The target was a bacterial transcriptional regulator, possibly a single domain of the full protein.

Target sequence: MPSSKDNPVSEPAHCPVRTTLALIGGKHKAFILWNLFDGTKRFSQLQKAVPQANAKMLSQQLKELERDGLISRKAYAVVPPKVEYSLTDLGKSLKPVLSCVYEWGTSYLQSRGISPDCSMQPLDEKSEQTSGSACCCGHHPVHPEVDG

Starting minibinder sequence: PSDNEIFIIGLADDYDGNPKVANFVYQLMRRVYREAERRGLLKSPEKLREIFRKKFPRVFAEFSRKGLINVSEREALRIGEEMVRRLIRVFQED

Predicted starting complex, target first:
Amino acid sequence: MPSSKDNPVSEPAHCPVRTTLALIGGKHKAFILWNLFDGTKRFSQLQKAVPQANAKMLSQQLKELERDGLISRKAYAVVPPKVEYSLTDLGKSLKPVLSCVYEWGTSYLQSRGISPDCSMQPLDEKSEQTSGSACCCGHHPVHPEVDG
Amino acid sequence: PSDNEIFIIGLADDYDGNPKVANFVYQLMRRVYREAERRGLLKSPEKLREIFRKKFPRVFAEFSRKGLINVSEREALRIGEEMVRRLIRVFQED
Repeated sequence: MPSSKDNPVSEPAHCPVRTTLALIGGKHKAFILWNLFDGTKRFSQLQKAVPQANAKMLSQQLKELERDGLISRKAYAVVPPKVEYSLTDLGKSLKPVLSCVYEWGTSYLQSRGISPDCSMQPLDEKSEQTSGSACCCGHHPVHPEVDG
Repeated sequence: PSDNEIFIIGLADDYDGNPKVANFVYQLMRRVYREAERRGLLKSPEKLREIFRKKFPRVFAEFSRKGLINVSEREALRIGEEMVRRLIRVFQED
């Protein structure tokens, strides 16, 4: 009887909102992506940046992000081996999306009298403006520093 | 590398400032991991410690003979014990 909930028939598999949330909505995926906007990171650096993810969860989330084409992994044949993670061009294109999420969340917390405190550092583009109306912005003036 | 080999690589990353120790950590812990995995013992802290205790003297002696380690055996042991503790935590938090 209730067999259709895990079936594509009952789920709008190609909804853009649902697709985007599935890509970045894992337990730590937004944090991982955020930490890669300022450059390539090694696994140990990501562990330190996302301490709420244990090693197994971090490894799994990185594998999913790589499968989804948002990050790339590079293994170096040195001794001991090094493994680095970087955003792909597709992953980099999420920067405006995550910036809007950050701005919206910041405004929400401030409206409730809560000082924002986040392990994610503000992105470079955020330091340029303080107007909260820039989030999710196909509809706002383009910030001149969106692409460096 | 598999998910678990990436973790072993990550253990060695903590010793980037001393490449000889980093390589020692990597090779020692890779050998401990592979034996434990092959024998189905990854979820047993006691067996992981036992494997480490058997492998540590041999790996340290090998690295020492080849001039590939630049810390004392006591310091290498302390480092290895910390690495085993971290390995145990990964598989117990499953």

All structures and changes in binding described here were computed, and none was measured.

## Design 1: Y26H

Y26, in the binder's second helix, lay against the target's loop prolines P80 and P81. Replacing it with histidine was predicted to be tolerated, with no real gain, and the starting design was kept. H26 touched both prolines, suggesting that either flat ring could cover them.

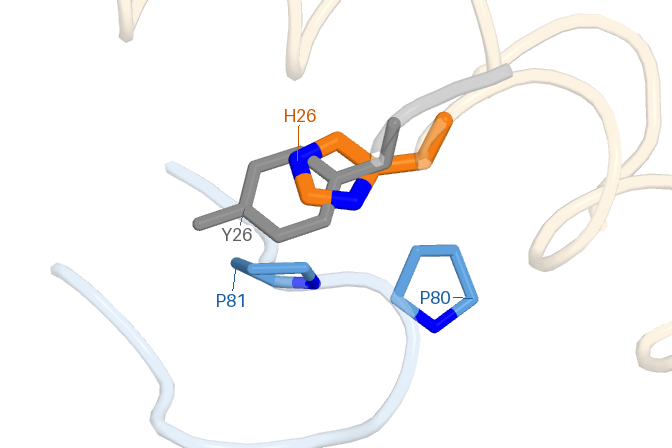
Y26H beside the target's P80 and P81, with the old side chain gray, the new one orange and target residues blue. Here and below, any dashes link polar atoms that lie close in one sampled model; the description keeps to bonds found in a majority of the models.

## Design 2: D3K + V90W

In the binder's first helix, D3 formed a salt bridge with the target's K63; in its fourth, V90 touched the target's A55. The double mutant was superior by the score and became the best design so far. K3 lost the salt bridge, but W90 spread across the target's A55, K56 and S59 and made a backbone hydrogen bond with K56. The broad indole plausibly covered more of this helix than valine could, although the pair alone did not separate the two effects.

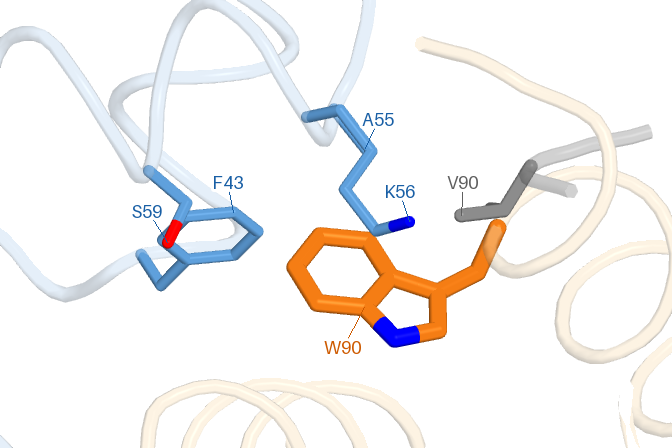
V90W with the target's F43, A55, K56 and S59.

## Design 3: I6L + I9R + Y26M + F91V

The binder's I6 contacted the target's R73 and V83, I9 contacted P81, K82 and V83, Y26 covered the prolines, and F91 grazed K56. This design was far inferior by the score and was discarded. It had no reliable placement on the target. Putting arginine near the target's K82 may have been unfavorable, but no single mutation could be blamed.

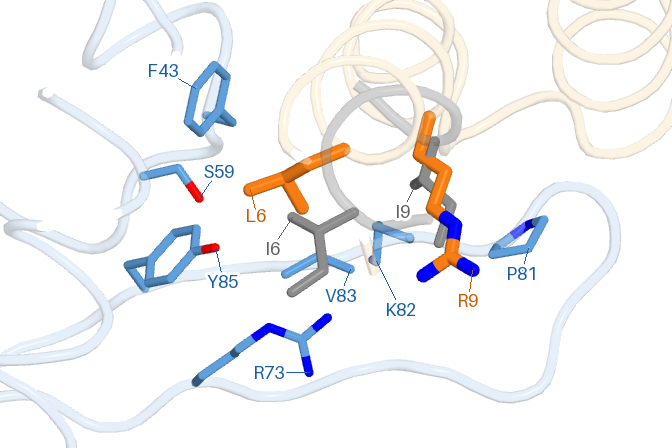
I6L and I9R with the target's F43, S59, R73, P81, K82, V83 and Y85.

## Design 4: F91W

The binder's F91, next to W90, only brushed the target's K56. With tryptophan here, the modelled interface deteriorated sharply, so phenylalanine stayed. W91 made no lasting target contact, the binder's W90 and E93 each lost a hydrogen bond with K56, and W90 left the target's S59. The larger ring probably disturbed its neighbors.

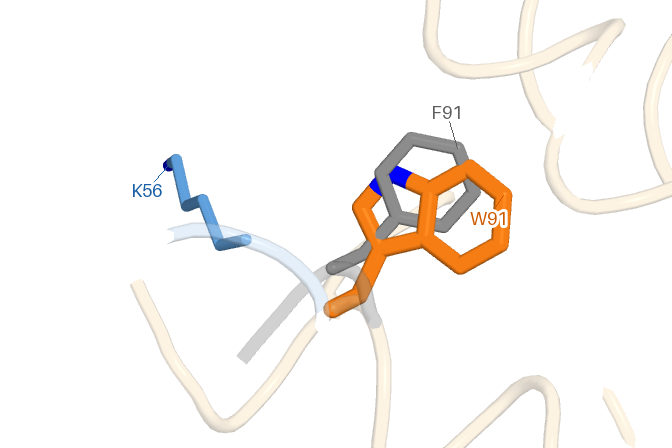
F91W beside the target's K56.

## Design 5: W90D

The binder's W90 spanned the target's A55, K56 and S59. The aspartate variant was predicted to bind more weakly and was dropped. D90 touched A55 and hydrogen-bonded to its backbone, but reached neither K56 nor S59. A small polar group apparently could not replace the ring's surface.

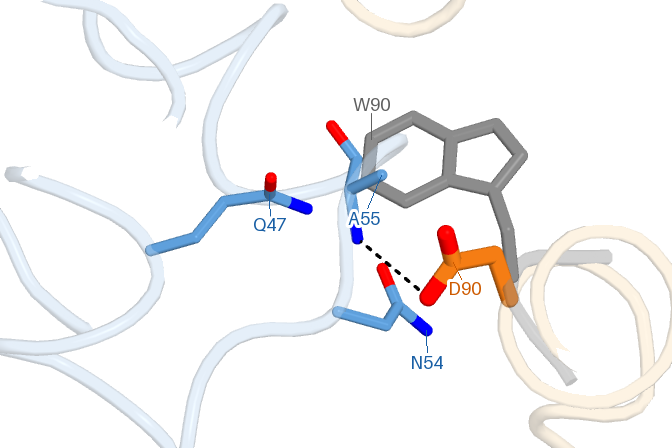
W90D with the target's Q47, N54 and A55, the old binder laid onto the new pose.

## Design 6: F7G + D16Q

F7, in the binder's first helix, rested on the target's F43 and A55, while the loop residue D16 formed salt bridges with the target's R42 and K82. Together the mutations were predicted to be severely damaging and were rejected. No convincing complex emerged. Glycine removes a hydrophobic side chain and tends to destabilize helices, and glutamine removes a complementary charge; either could have mattered.

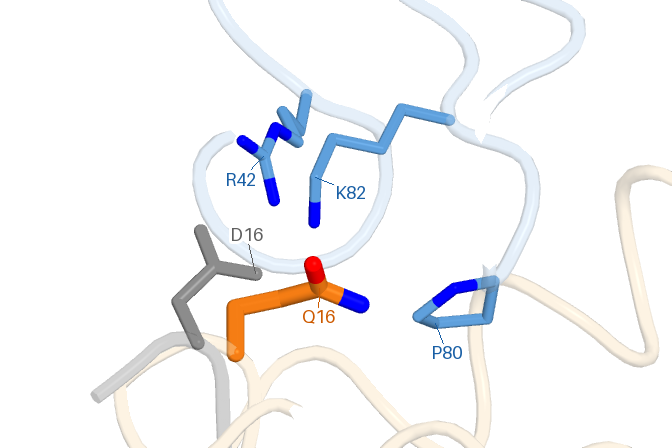
D16Q with the target's R42, P80 and K82, the variant laid onto the earlier design's pose.

## Design 7: I6Y + D13Q + F91Q + E93F

The binder's I6 touched the target's R73 and V83, and D13 made a salt bridge with R42 and a hydrogen bond with S44. Near the binder's C-terminus, F91 skimmed the target's K56, and E93 contacted N54 and hydrogen-bonded with K56. The variant scored as far inferior and was set aside. Its binding position was uncertain. Losing two carboxylates near basic target residues was one possible cause among several.

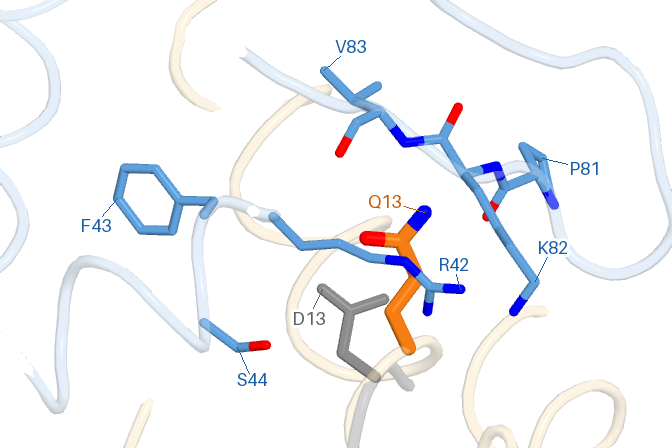
D13Q with the target's R42, F43, S44, P81, K82 and V83, the variant laid onto the earlier design's pose.

## Design 8: P1Q + F7L

The binder's N-terminal P1 touched the target's A75 and made a backbone hydrogen bond with R73, while F7 met F43 and A55. Much weaker binding was predicted, and neither mutation was kept. The binder could not be placed with confidence. This second loss involving F7 hinted that its ring mattered, but both times another mutation accompanied it.

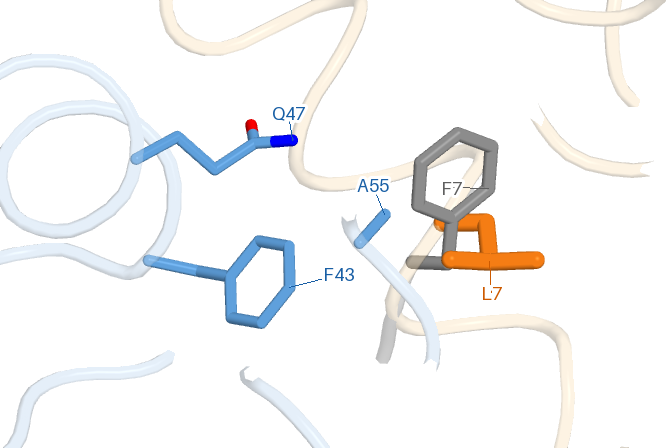
F7L with the target's F43, Q47 and A55.

## Design 9: D14E

D14, in the binder's first helix, formed a salt bridge with the target's K48. Lengthening it by one methylene was predicted to be highly damaging, and aspartate was retained. The binder adopted a different pose, with E14 against the target's F43. Preserving the charge had not preserved the pairing, though the contacts did not explain so large a shift.

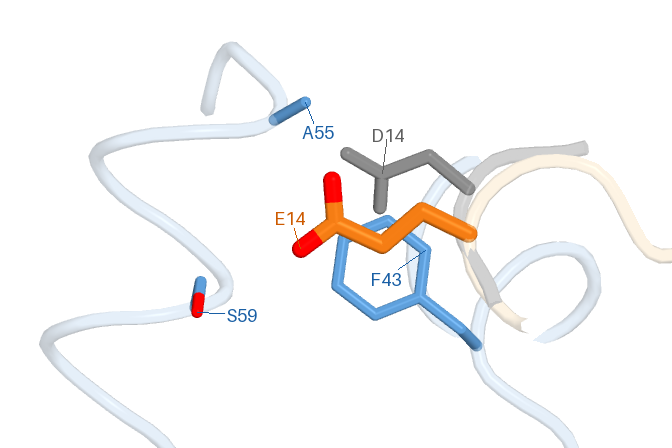
D14E with the target's F43, A55 and S59, the old binder laid onto the new pose.

## Design 10: A22M

A22, in the binder's second helix, touched the target's P80. Methionine made the modelled interface deteriorate greatly and was not adopted here. M22 still met P80, but the binder's N23 moved from the target's V79 to P80, I9 left the target's K82, and E93 lost a hydrogen bond to the K56 backbone. The longer side chain may have shifted the binder in this particular sequence context.

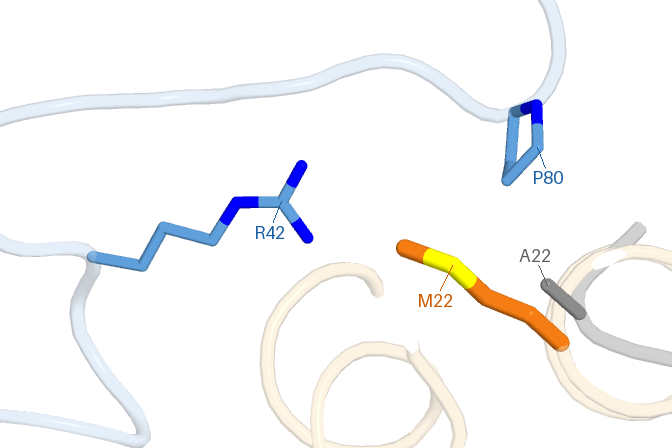
A22M with the target's R42 and P80.

## Design 11: K3D

The binder's K3 made only glancing contact with the target's S59. Restoring aspartate was predicted to be advantageous, giving a new best design so far that differed from the start only by V90W. D3 regained its salt bridge with the target's K63, a likely benefit of pairing opposite charges. The gain in design 2 could now be assigned to V90W, achieved despite D3K.

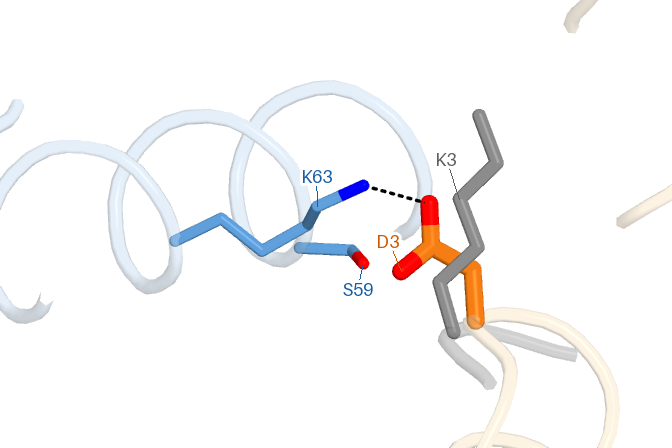
K3D with the target's S59 and K63.

## Design 12: A22F + P57K

The binder's A22 sat against the target's P80, whereas P57, in the third helix, had no persistent target contact. The pair was inferior by the score and was not carried forward. F22 kept the P80 contact, K57 stayed clear of the target, and the binder's N23 lost the target's V79. Either crowding at the loop or a change within the binder could have been responsible.

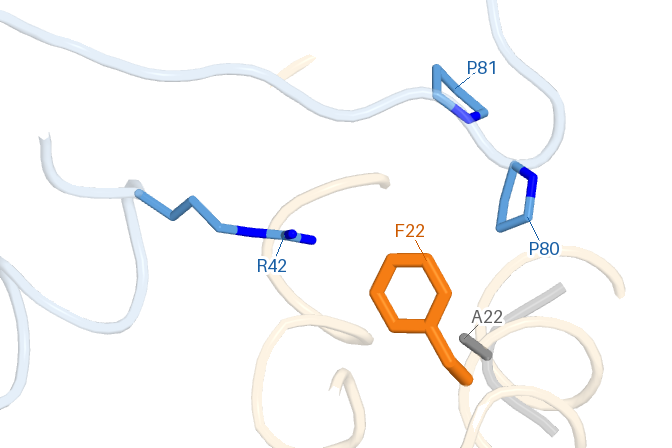
A22F with the target's R42, P80 and P81.

## Design 13: G10A + D13E + A22M + E82K

The binder's G10 scarcely reached the target's S44, D13 bonded with R42 and S44, and A22 touched P80; the binder's E82, in the fourth helix, had no steady target contact. This combination was predicted to bind more tightly and became the best design so far.

A10 lay against the target's F43 and S44. E13 kept the S44 hydrogen bond and touched R42 without a salt bridge, M22 met P80, and the binder's K82 remained away from the target. The binder's D14 also lost its salt bridge with K48. Alanine may have filled a small gap and steadied the helix, but no mutation could be credited individually. A22M, damaging alone in design 10, was either accommodated or outweighed here.

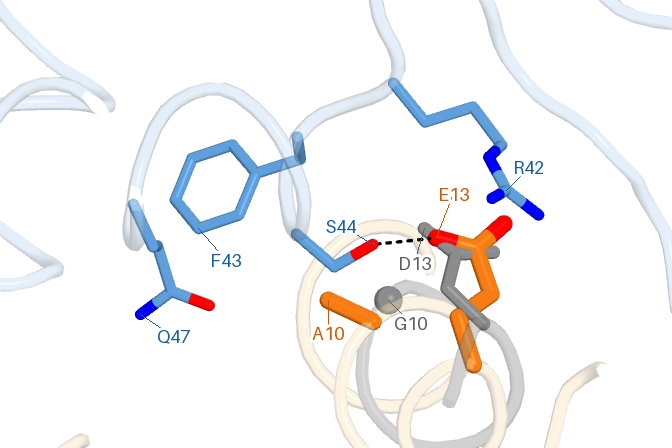
D13E and G10A with the target's R42, F43, S44 and Q47.

## Design 14: W90I

The binder's W90 still covered the target's A55, K56 and S59. Isoleucine was predicted to weaken binding, so tryptophan remained. I90 reached only A55, although the binder's F7 picked up contacts with the target's F43, K56 and S59. With valine, aspartate and isoleucine all inferior, hydrophobicity alone seemed insufficient, and the indole's breadth was probably what counted.

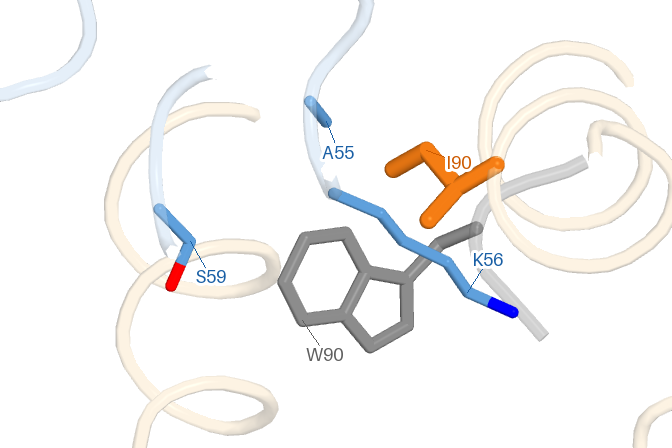
W90I with the target's A55, K56 and S59.

## Design 15: P1L + D3E + Y26R + E93R

The binder's P1 touched the target's A75, D3 bonded with S59 and K63, Y26 covered P80 and P81, and E93 engaged N54 and K56. The modelled interface deteriorated drastically, and the variant was rejected. No dependable pose remained. Two new arginines facing a lysine- and arginine-rich surface may have contributed, but their effects were not isolated.

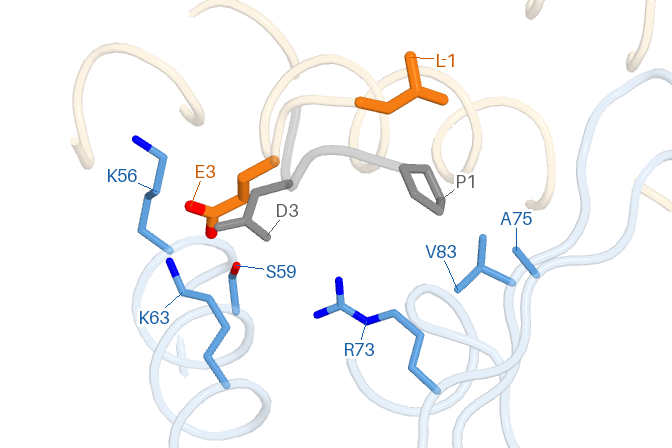
D3E and P1L with the target's K56, S59, K63, R73, A75 and V83, the variant laid onto the earlier design's pose.

## The resulting design and what the predictions favored

The best overall was design 13, carrying G10A, D13E, A22M, E82K and V90W. It was far superior to the start by the score, and its interface was predicted with confidence.

Final sequence: PSDNEIFIIALAEDYDGNPKVMNFVYQLMRRVYREAERRGLLKSPEKLREIFRKKFPRVFAEFSRKGLINVSEREALRIGEKMVRRLIRWFQED

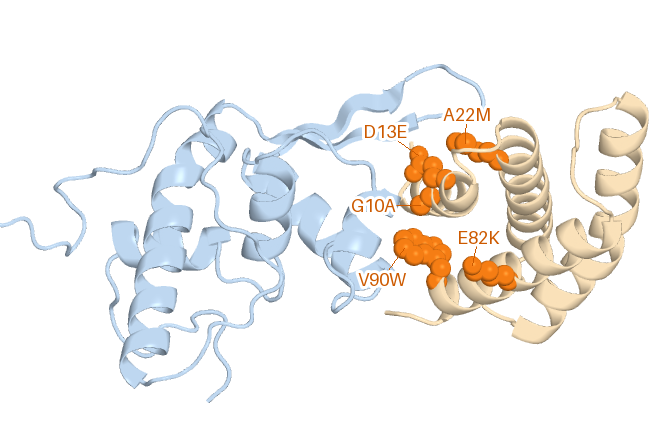
The final complex, with the target pale blue, the binder pale orange and side chains that differ from the start as orange spheres.

The predictions most clearly favored two binder residues: a broad tryptophan at 90, across the target's A55, K56 and S59, and aspartate at 3, opposite K63. With less direct evidence, they favored acidic residues at 13 and 16 near the target's R42, and E93 beside K56. Nonpolar I6, F7, I9 and A10 supplied packing against the target's F43, A55, P81 and V83, while tyrosine or histidine at 26 covered P80 and P81.

They disfavored smaller side chains at binder position 90, lysine at 3, tryptophan at 91 and glutamate at 14. Extra bulk at 22 appeared in an improved design only alongside other mutations. Combinations that replaced F7 or removed the acids at 13, 16 or 93 all fared badly, so the predictions favored preserving both the nonpolar contacts and the negative charges around them.